# Nanobody variants against UPF0145 protein BH0643

The target was UPF0145 protein BH0643 from Halalkalibacterium halodurans.

Target sequence: MMIVTTDRIDGYNVKAVKGYVKGSTVQTKHIGRDITAGLKGLVGGEIKGYSEMMDEARKLAIHRMAQDAEAKGANAVIGFRLQTSTVMANAAEIIAYGTAVEVEKE

Starting nanobody sequence: DVQLVESGGGLVQAGGSLRLSCAASGFTISTAFMYWGRQAPGKGREWVSGIYGSSGLTAYASSVKGRFTISRDNAKNTLYLQMNNLKPEDTALYYCAKLEFRGSRIDDYWGQGTQVTVSS

Predicted structure:
């Protein structure tokens, strides 16, 4: 499945729009507490353990979005976006969303 | 070559338990993005549970949360699904999959599946 932030994919035509799709994940306690406790004293602008966990959480959200798109008969997602928010003191939500489309090569 | 071989399916009464196994070869499971899916007769494929990357981040579909547990044994390169309190609606062909991110493309590699049948 192709997933792009743009409204189009060069070399492909949109054959059908299948609708809005999303995938999300909520990460609790383990991201906030374990990363902070394990990474205090690190310097250099990146908390590597937290960055890795957030990357995996983003990929989970994207995978869930792709499954929603596949269930609608799509082969691509255009206008793809990622958003994060704090949903409670020790929890964050990551949402992947976009427009599911069926595309074909020009 | 990526190969995924599922086993441990069978016939079980409602309320029973099964443990599914997925033997992986051609890649290292400990850093892979792996999931279990299922397909009931006449229905589309449904994602059930995943275990993602070296952190072992786990996720579950709401229909199985609290009843199913995904795990892996990295030394045996094997993925597991422990299924407890099984219900007739859990009847499906269960398959494991490897998820691969390739730039702007996502690809799935699927096993052949193992049948789980839950009788009332």
């Amino acid at each position: 499945m192709m997933i792009v932030t743009t409204d189009r994919i060069d070399g492909y035509n949109v054959k059908a729009v299948k609708g809005y799709v999303k995938g999300s994940t909520v990460q609790t306690k383990h991201i906030g507490r374990d990363i902070t406790a394990g990474l205090k004293g690190l310097v250099g602008g990146e908390i590597k353990g937290y960055s890795e966990m957030m990357d995996e959480a983003r990929k989970l959200a994207i995978h869930r979005m792709a499954q929603d798109a596949e269930a609608k008969g799509a082969n691509a997602v255009i206008g793809f976006r990622l958003q994060t928010s704090t949903v409670m003191a020790n929890a964050a939500e990551i949402i992947a969303y976009g427009t599911a489309v069926e595309v074909e090569k020009e | 070559d990526v190969q995924l071989v599922e086993s441990g399916g069978g016939l079980v009464q409602a309320g029973g338990s099964l443990r599914l196994s997925c033997a992986a070869s051609g890649f290292t499971i400990s850093t892979a993005f792996m999931y279990w899916g299922r397909q009931a007769p006449g229905k589309g494929r449904e994602w059930v549970s995943g275990i993602y990357g070296s952190s072992g981040l786990t996720a579950y579909a709401s229909s199985v949360k609290g009843r199913f547990t995904i795990s892996r044994d990295n030394a045996k390169n094997t993925l597991y699904l422990q299924m407890n309190n099984l219900k007739p609606e859990d009847t499906a062909l269960y398959y494991c999959a490897k998820l691969e991110f390739r730039g702007s493309r996502i690809d799935d590699y699927w096993g052949q599946g193992t049948q789980v049948t839950v009788s009332s």

All structures and effects on binding were computed, not measured, and reflect a prediction model's view of the interface.

## CDR3 and CDR1 contacts

The first step put methionine in place of the binder's Phe101, a CDR3 residue that packed against target Lys59 and Ile62. The edit was predicted to make the binder far looser than the incumbent, the best design so far and here the starting sequence. No reliable binding arrangement emerged, suggesting that a flexible chain could not replace the broad aromatic ring.

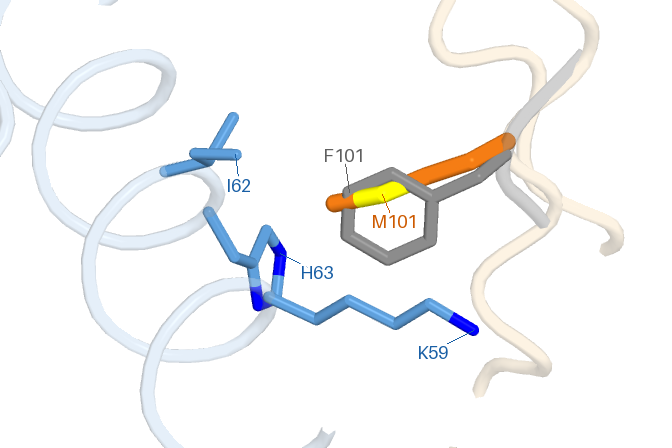
Methionine (orange) in place of Phe101 (gray), with target Lys59, Ile62 and His63 (blue). Each close-up shows one of several predicted models, with close polar atoms joined by dashes; the description keeps to bonds found in a majority of the models.

Threonine was tried in place of CDR3 Ser104, whose backbone hydrogen-bonded to that of target Ile3. The binder was expected to bind about as tightly, so the incumbent stayed. Threonine kept the bond, which needs no particular side chain, and added packing on target Val4 without evident benefit.

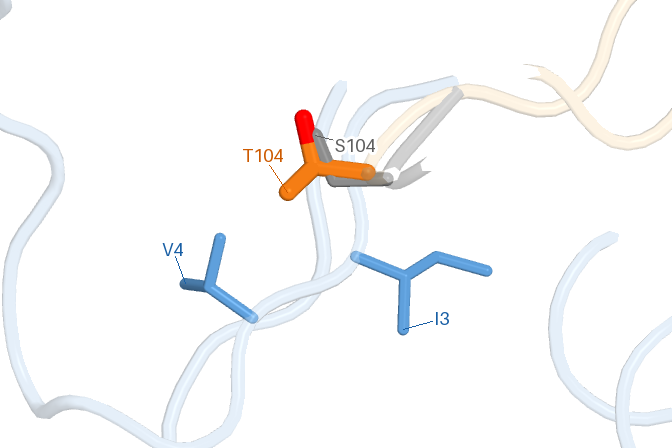
Threonine in place of Ser104, with target Ile3 and Val4.

In CDR1, tyrosine went in place of Phe33, which lay against target Glu56 and Lys59. Predicted affinity was roughly level, and the edit was not kept. Tyrosine preserved both contacts and hydrogen-bonded to Lys59, which binder Tyr52 now also touched. The new bond may only have repaid the cost of displacing water.

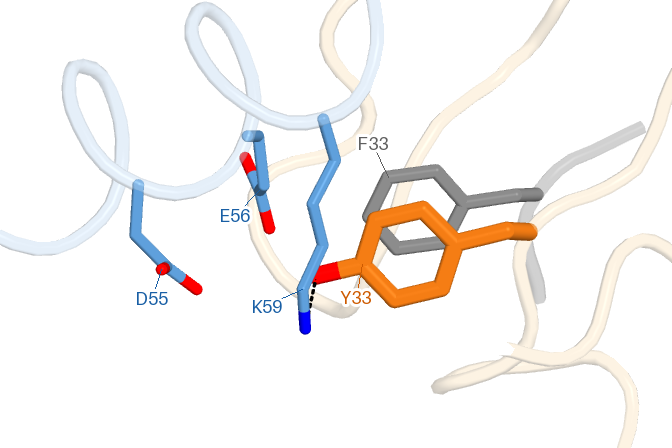
Tyrosine in place of Phe33, with target Asp55, Glu56 and Lys59.

## CDR2 near target Glu56

One step combined tryptophan in place of CDR2 Gly53, which grazed target Glu56, with alanine in place of Ser104, the backbone partner of target Ile3. The pair was predicted to make the binder far looser than the incumbent and was dropped. The complex could not be modelled confidently. Crowding by tryptophan was plausible, but neither edit was tested alone.

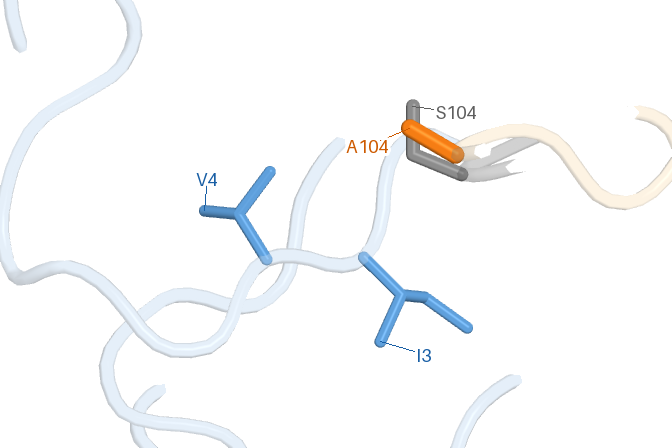
Alanine in place of Ser104, with target Ile3 and Val4.

Asparagine alone was then put in place of binder Gly53, at the fringe of target Glu56. The binder was expected to bind less tightly, and glycine stayed. Its placement on the target was uncertain, perhaps because the loop needed a backbone shape that glycine adopts most easily.

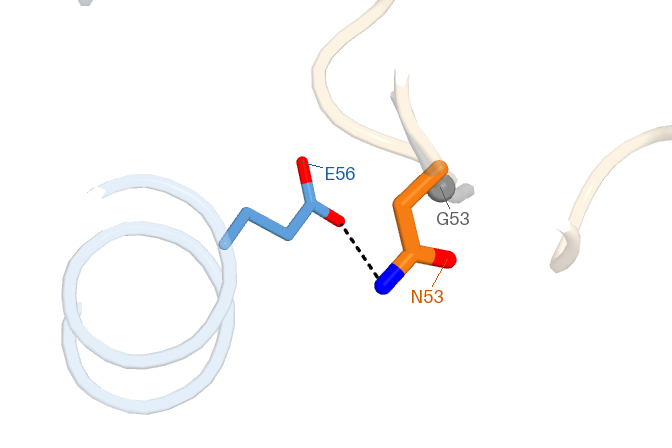
Asparagine in place of Gly53, with target Glu56.

Aspartate in place of binder Gly53 brought a charge to the same marginal contact with target Glu56. The variant showed a large predicted affinity loss and was set aside. No dependable pose was found; repulsion between the two carboxylates may have added to the cost of losing glycine.

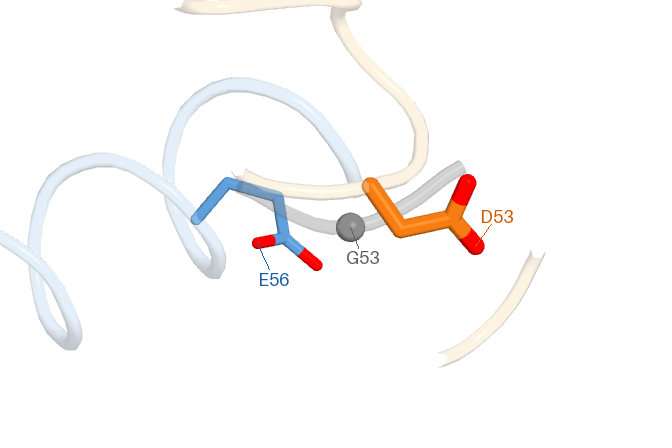
Aspartate in place of Gly53, with target Glu56.

Glutamine in place of binder Gly53 set a longer, neutral side chain near target Glu56. It was predicted to make the binder looser than the incumbent, which was retained. The binding geometry was again unresolved. Together, these variants suggested that the position had little tolerance for a side chain.

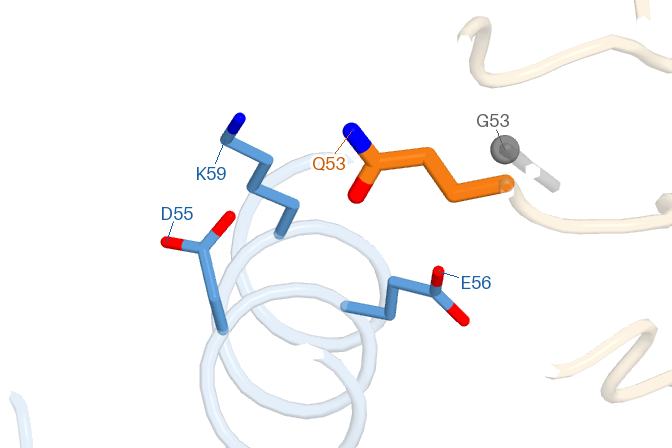
Glutamine in place of Gly53, with target Asp55, Glu56 and Lys59.

## Along the target helix and beside its first strand

Glutamate went in place of CDR3 Leu99, which rested on target His63. The binder was expected to bind less tightly, so leucine remained. No trustworthy contacts could be assigned. A carboxylate is costly to shield from water and probably suited this packing site poorly.

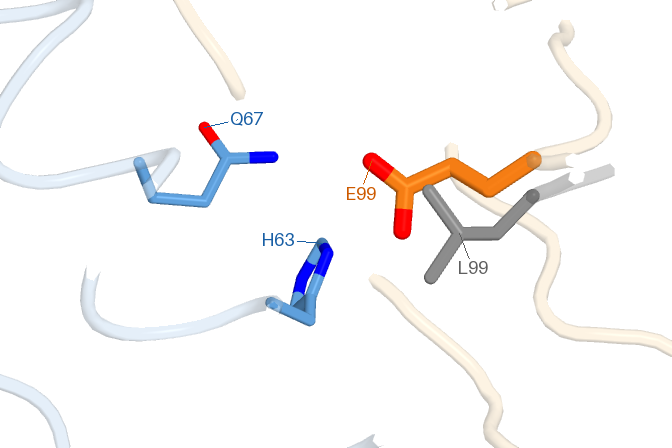
Glutamate in place of Leu99, with target His63 and Gln67.

The next step put glutamine in place of binder Phe33, the ring against target Glu56 and Lys59. The variant showed a predicted affinity gain and became the incumbent. Gln33 packed only on Lys59, while binder Tyr52 gained packing on target His63 and binder Trp47 lost target Arg64. A polar amide may have suited these charged surroundings better than either aromatic ring.

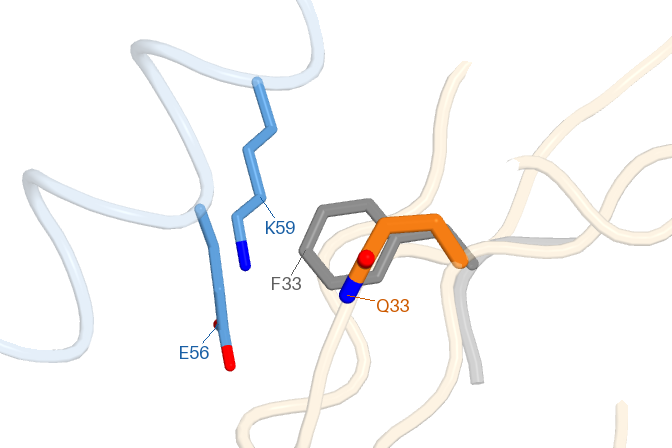
Glutamine in place of Phe33, with target Glu56 and Lys59.

Proline was tried in place of CDR3 Gly103, which had no consistent target contact. The edit was predicted to make the binder tighter than the incumbent and was carried forward with Gln33. Proline only brushed target Ile3, but binder Arg105 now packed on target Met2, and binder Leu57 on target Gln27. By restricting the backbone, proline may have steadied the loop beside the target strand.

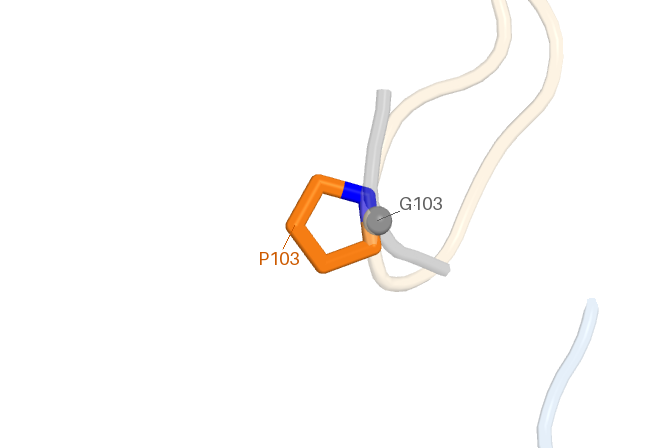
Proline in place of Gly103, with no target residue near enough to be drawn.

Threonine went in place of CDR2 Tyr52, which packed on target Leu60 and His63 and hydrogen-bonded to the latter. The binder was expected to bind much less tightly, and tyrosine was kept. Threonine retained Leu60 and both packed on and hydrogen-bonded to target Glu56, but lost His63. Binder Trp47 regained target Arg64, and binder Leu57 traded target Gln27 for Met53. These contacts apparently could not compensate for tyrosine's reach to His63.

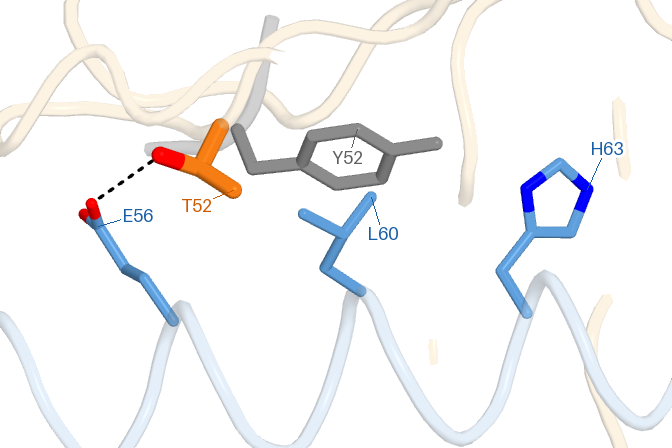
Threonine in place of Tyr52, with target Glu56, Leu60 and His63.

Glutamine was put in place of binder Phe101, which sat against target Lys59 and Ile62. A large predicted affinity loss left the incumbent unchanged. The variant had no convincing docked position, consistent with a need for a sizeable nonpolar face here.

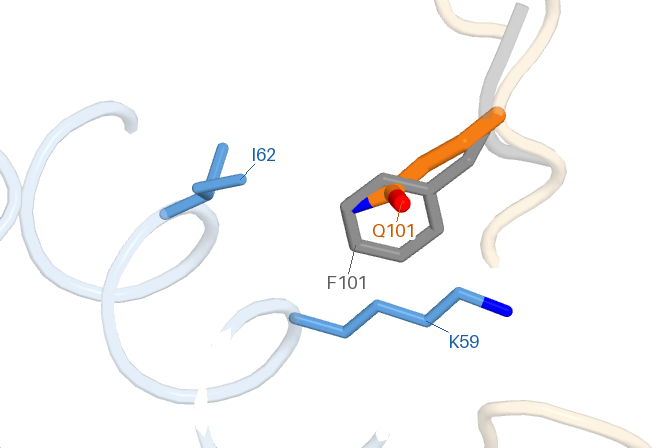
Glutamine in place of Phe101, overlaid on the incumbent's pose, with target Lys59 and Ile62.

Glutamate went in place of CDR3 Ile106, which packed on target Ile3 and shared a backbone hydrogen bond with target Met1. This was predicted to make the binder far looser than the incumbent and was not adopted. The bound structure was uncertain. A charge among nonpolar side chains probably disrupted the packing that supported the backbone pairing.

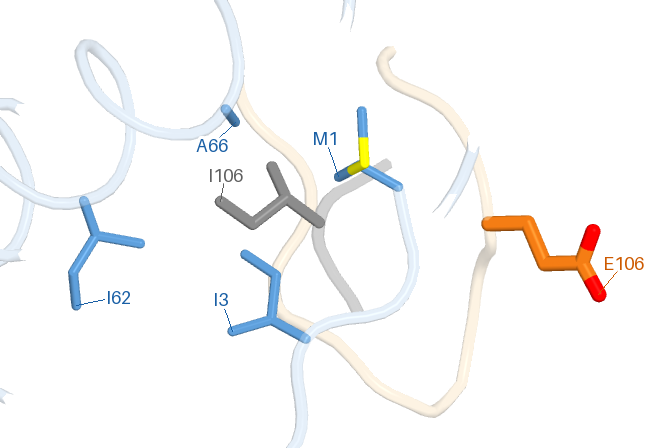
Glutamate in place of Ile106, overlaid on the incumbent's pose, with target Met1, Ile3, Ile62 and Ala66.

## The CDR2 and CDR3 loops

Two CDR2 edits came together: glycine in place of Ser55, which hydrogen-bonded to target Glu56 through both backbone and side chain, and isoleucine in place of Thr58, which had no stable target contact. The binder was expected to bind more tightly, and both edits joined the incumbent.

Gly55 kept its backbone bond, and binder Gly56 and Leu57 added their own to target Glu56. Binder Tyr52 gained target Lys59, Leu57 lost target Gln27, and Ile58 still made no steady contact. Glycine may have let the loop wrap around the carboxylate, although the two edits' contributions could not be separated.

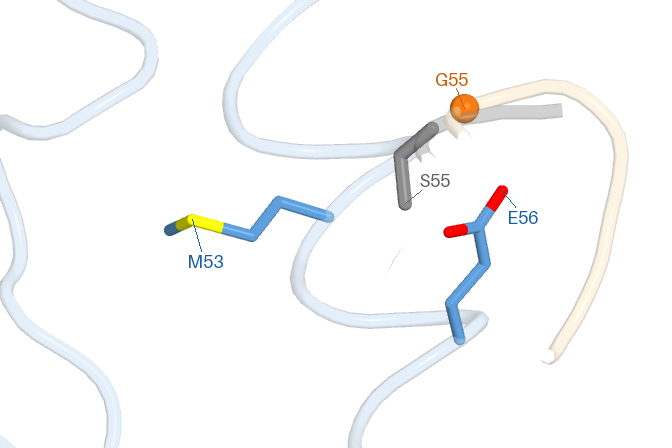
Glycine in place of Ser55, with target Met53 and Glu56.

Glutamate was then tried in place of binder Phe101, the packing partner of target Lys59 and Ile62. The variant showed a large predicted affinity loss and was discarded. Glutamate exchanged that packing for a salt bridge to target Arg58, while binder Asp108 came near the like-charged target Glu70. As with methionine and glutamine, loss of the ring was the likely cause.

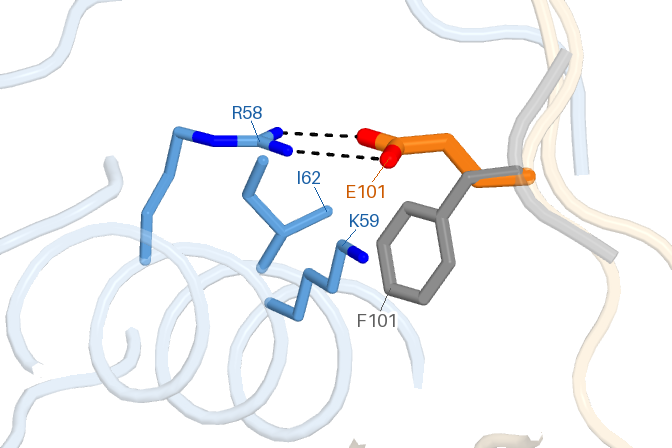
Glutamate in place of Phe101, with target Arg58, Lys59 and Ile62.

Another step paired arginine in place of binder Leu99, which contacted target His63, with glycine in place of binder Ser104, backbone-bonded to target Ile3. The edits were predicted to make the binder far looser than the incumbent, and neither was kept. No credible pose resulted. A bulky charge at position 99, a more mobile backbone at 104, or both could have been responsible.

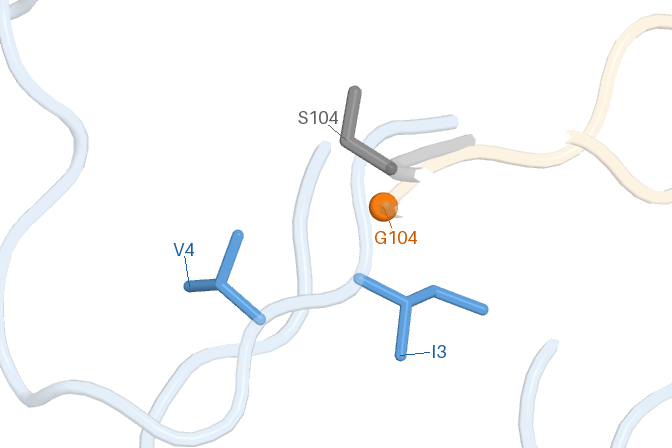
Glycine in place of Ser104, with target Ile3 and Val4.

Valine went in place of CDR3 Arg105, which lay against target Met2. The binder was expected to bind less tightly, so arginine stayed. Valine only skimmed target Met1, Met2 and Ile3, and was probably too short to reproduce arginine's packing.

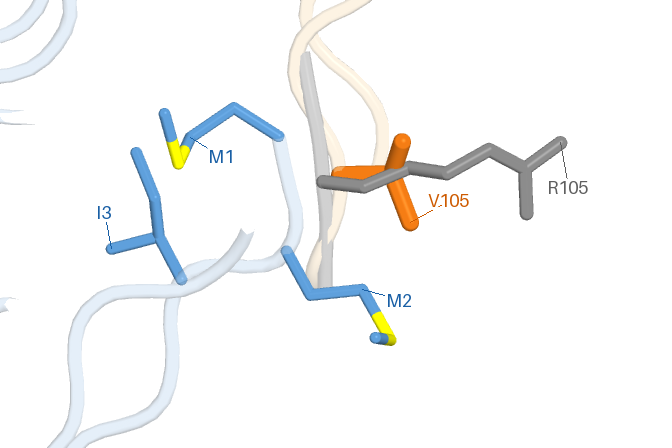
Valine in place of Arg105, with target Met1, Met2 and Ile3.

## The whole interface

The best design carried glutamine in place of Phe33, glycine in place of Ser55, isoleucine in place of Thr58 and proline in place of Gly103. It was predicted to bind far more tightly than the start, and its interface was modelled with moderate confidence.

Final nanobody sequence: DVQLVESGGGLVQAGGSLRLSCAASGFTISTAQMYWGRQAPGKGREWVSGIYGSGGLIAYASSVKGRFTISRDNAKNTLYLQMNNLKPEDTALYYCAKLEFRPSRIDDYWGQGTQVTVSS

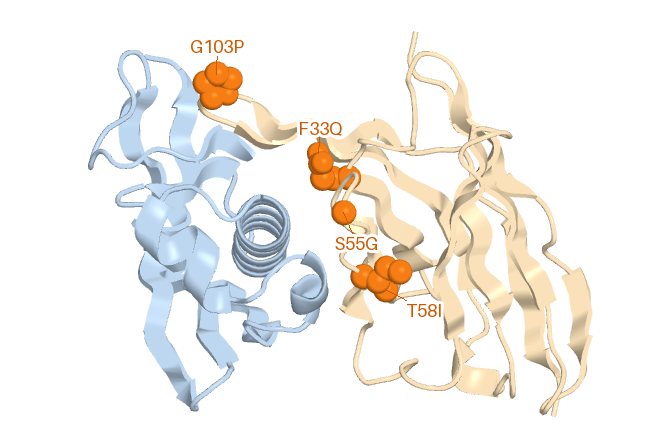
The final complex, with the target pale blue, the binder pale orange and side chains differing from the start as orange spheres.

Along the target helix, the predictions favored aromatic and nonpolar packing: binder Phe101 on target Lys59 and Ile62, binder Tyr52 across target Lys59, Leu60 and His63, and binder Leu99 on His63. At binder position 33, glutamine was preferred to either ring. Binder Tyr35, Trp47, Ala59 and the Arg45 salt bridge to target Glu70 also formed part of the interface but were never varied.

Around target Glu56, the predictions favored backbone hydrogen bonds from binder residues 54 to 57, with Gly53 retained and Gly55 accompanied by Ile58. At the target's first strand, they favored backbone pairing through binder positions 104 (serine or threonine) and 106 (nonpolar isoleucine), supported by proline at 103 and a long side chain at 105.

The predictions argued against side chains at binder position 53, charges at 99, 101 or 106, and giving up the rings at 52 or 101, even in exchange for a new hydrogen bond or salt bridge.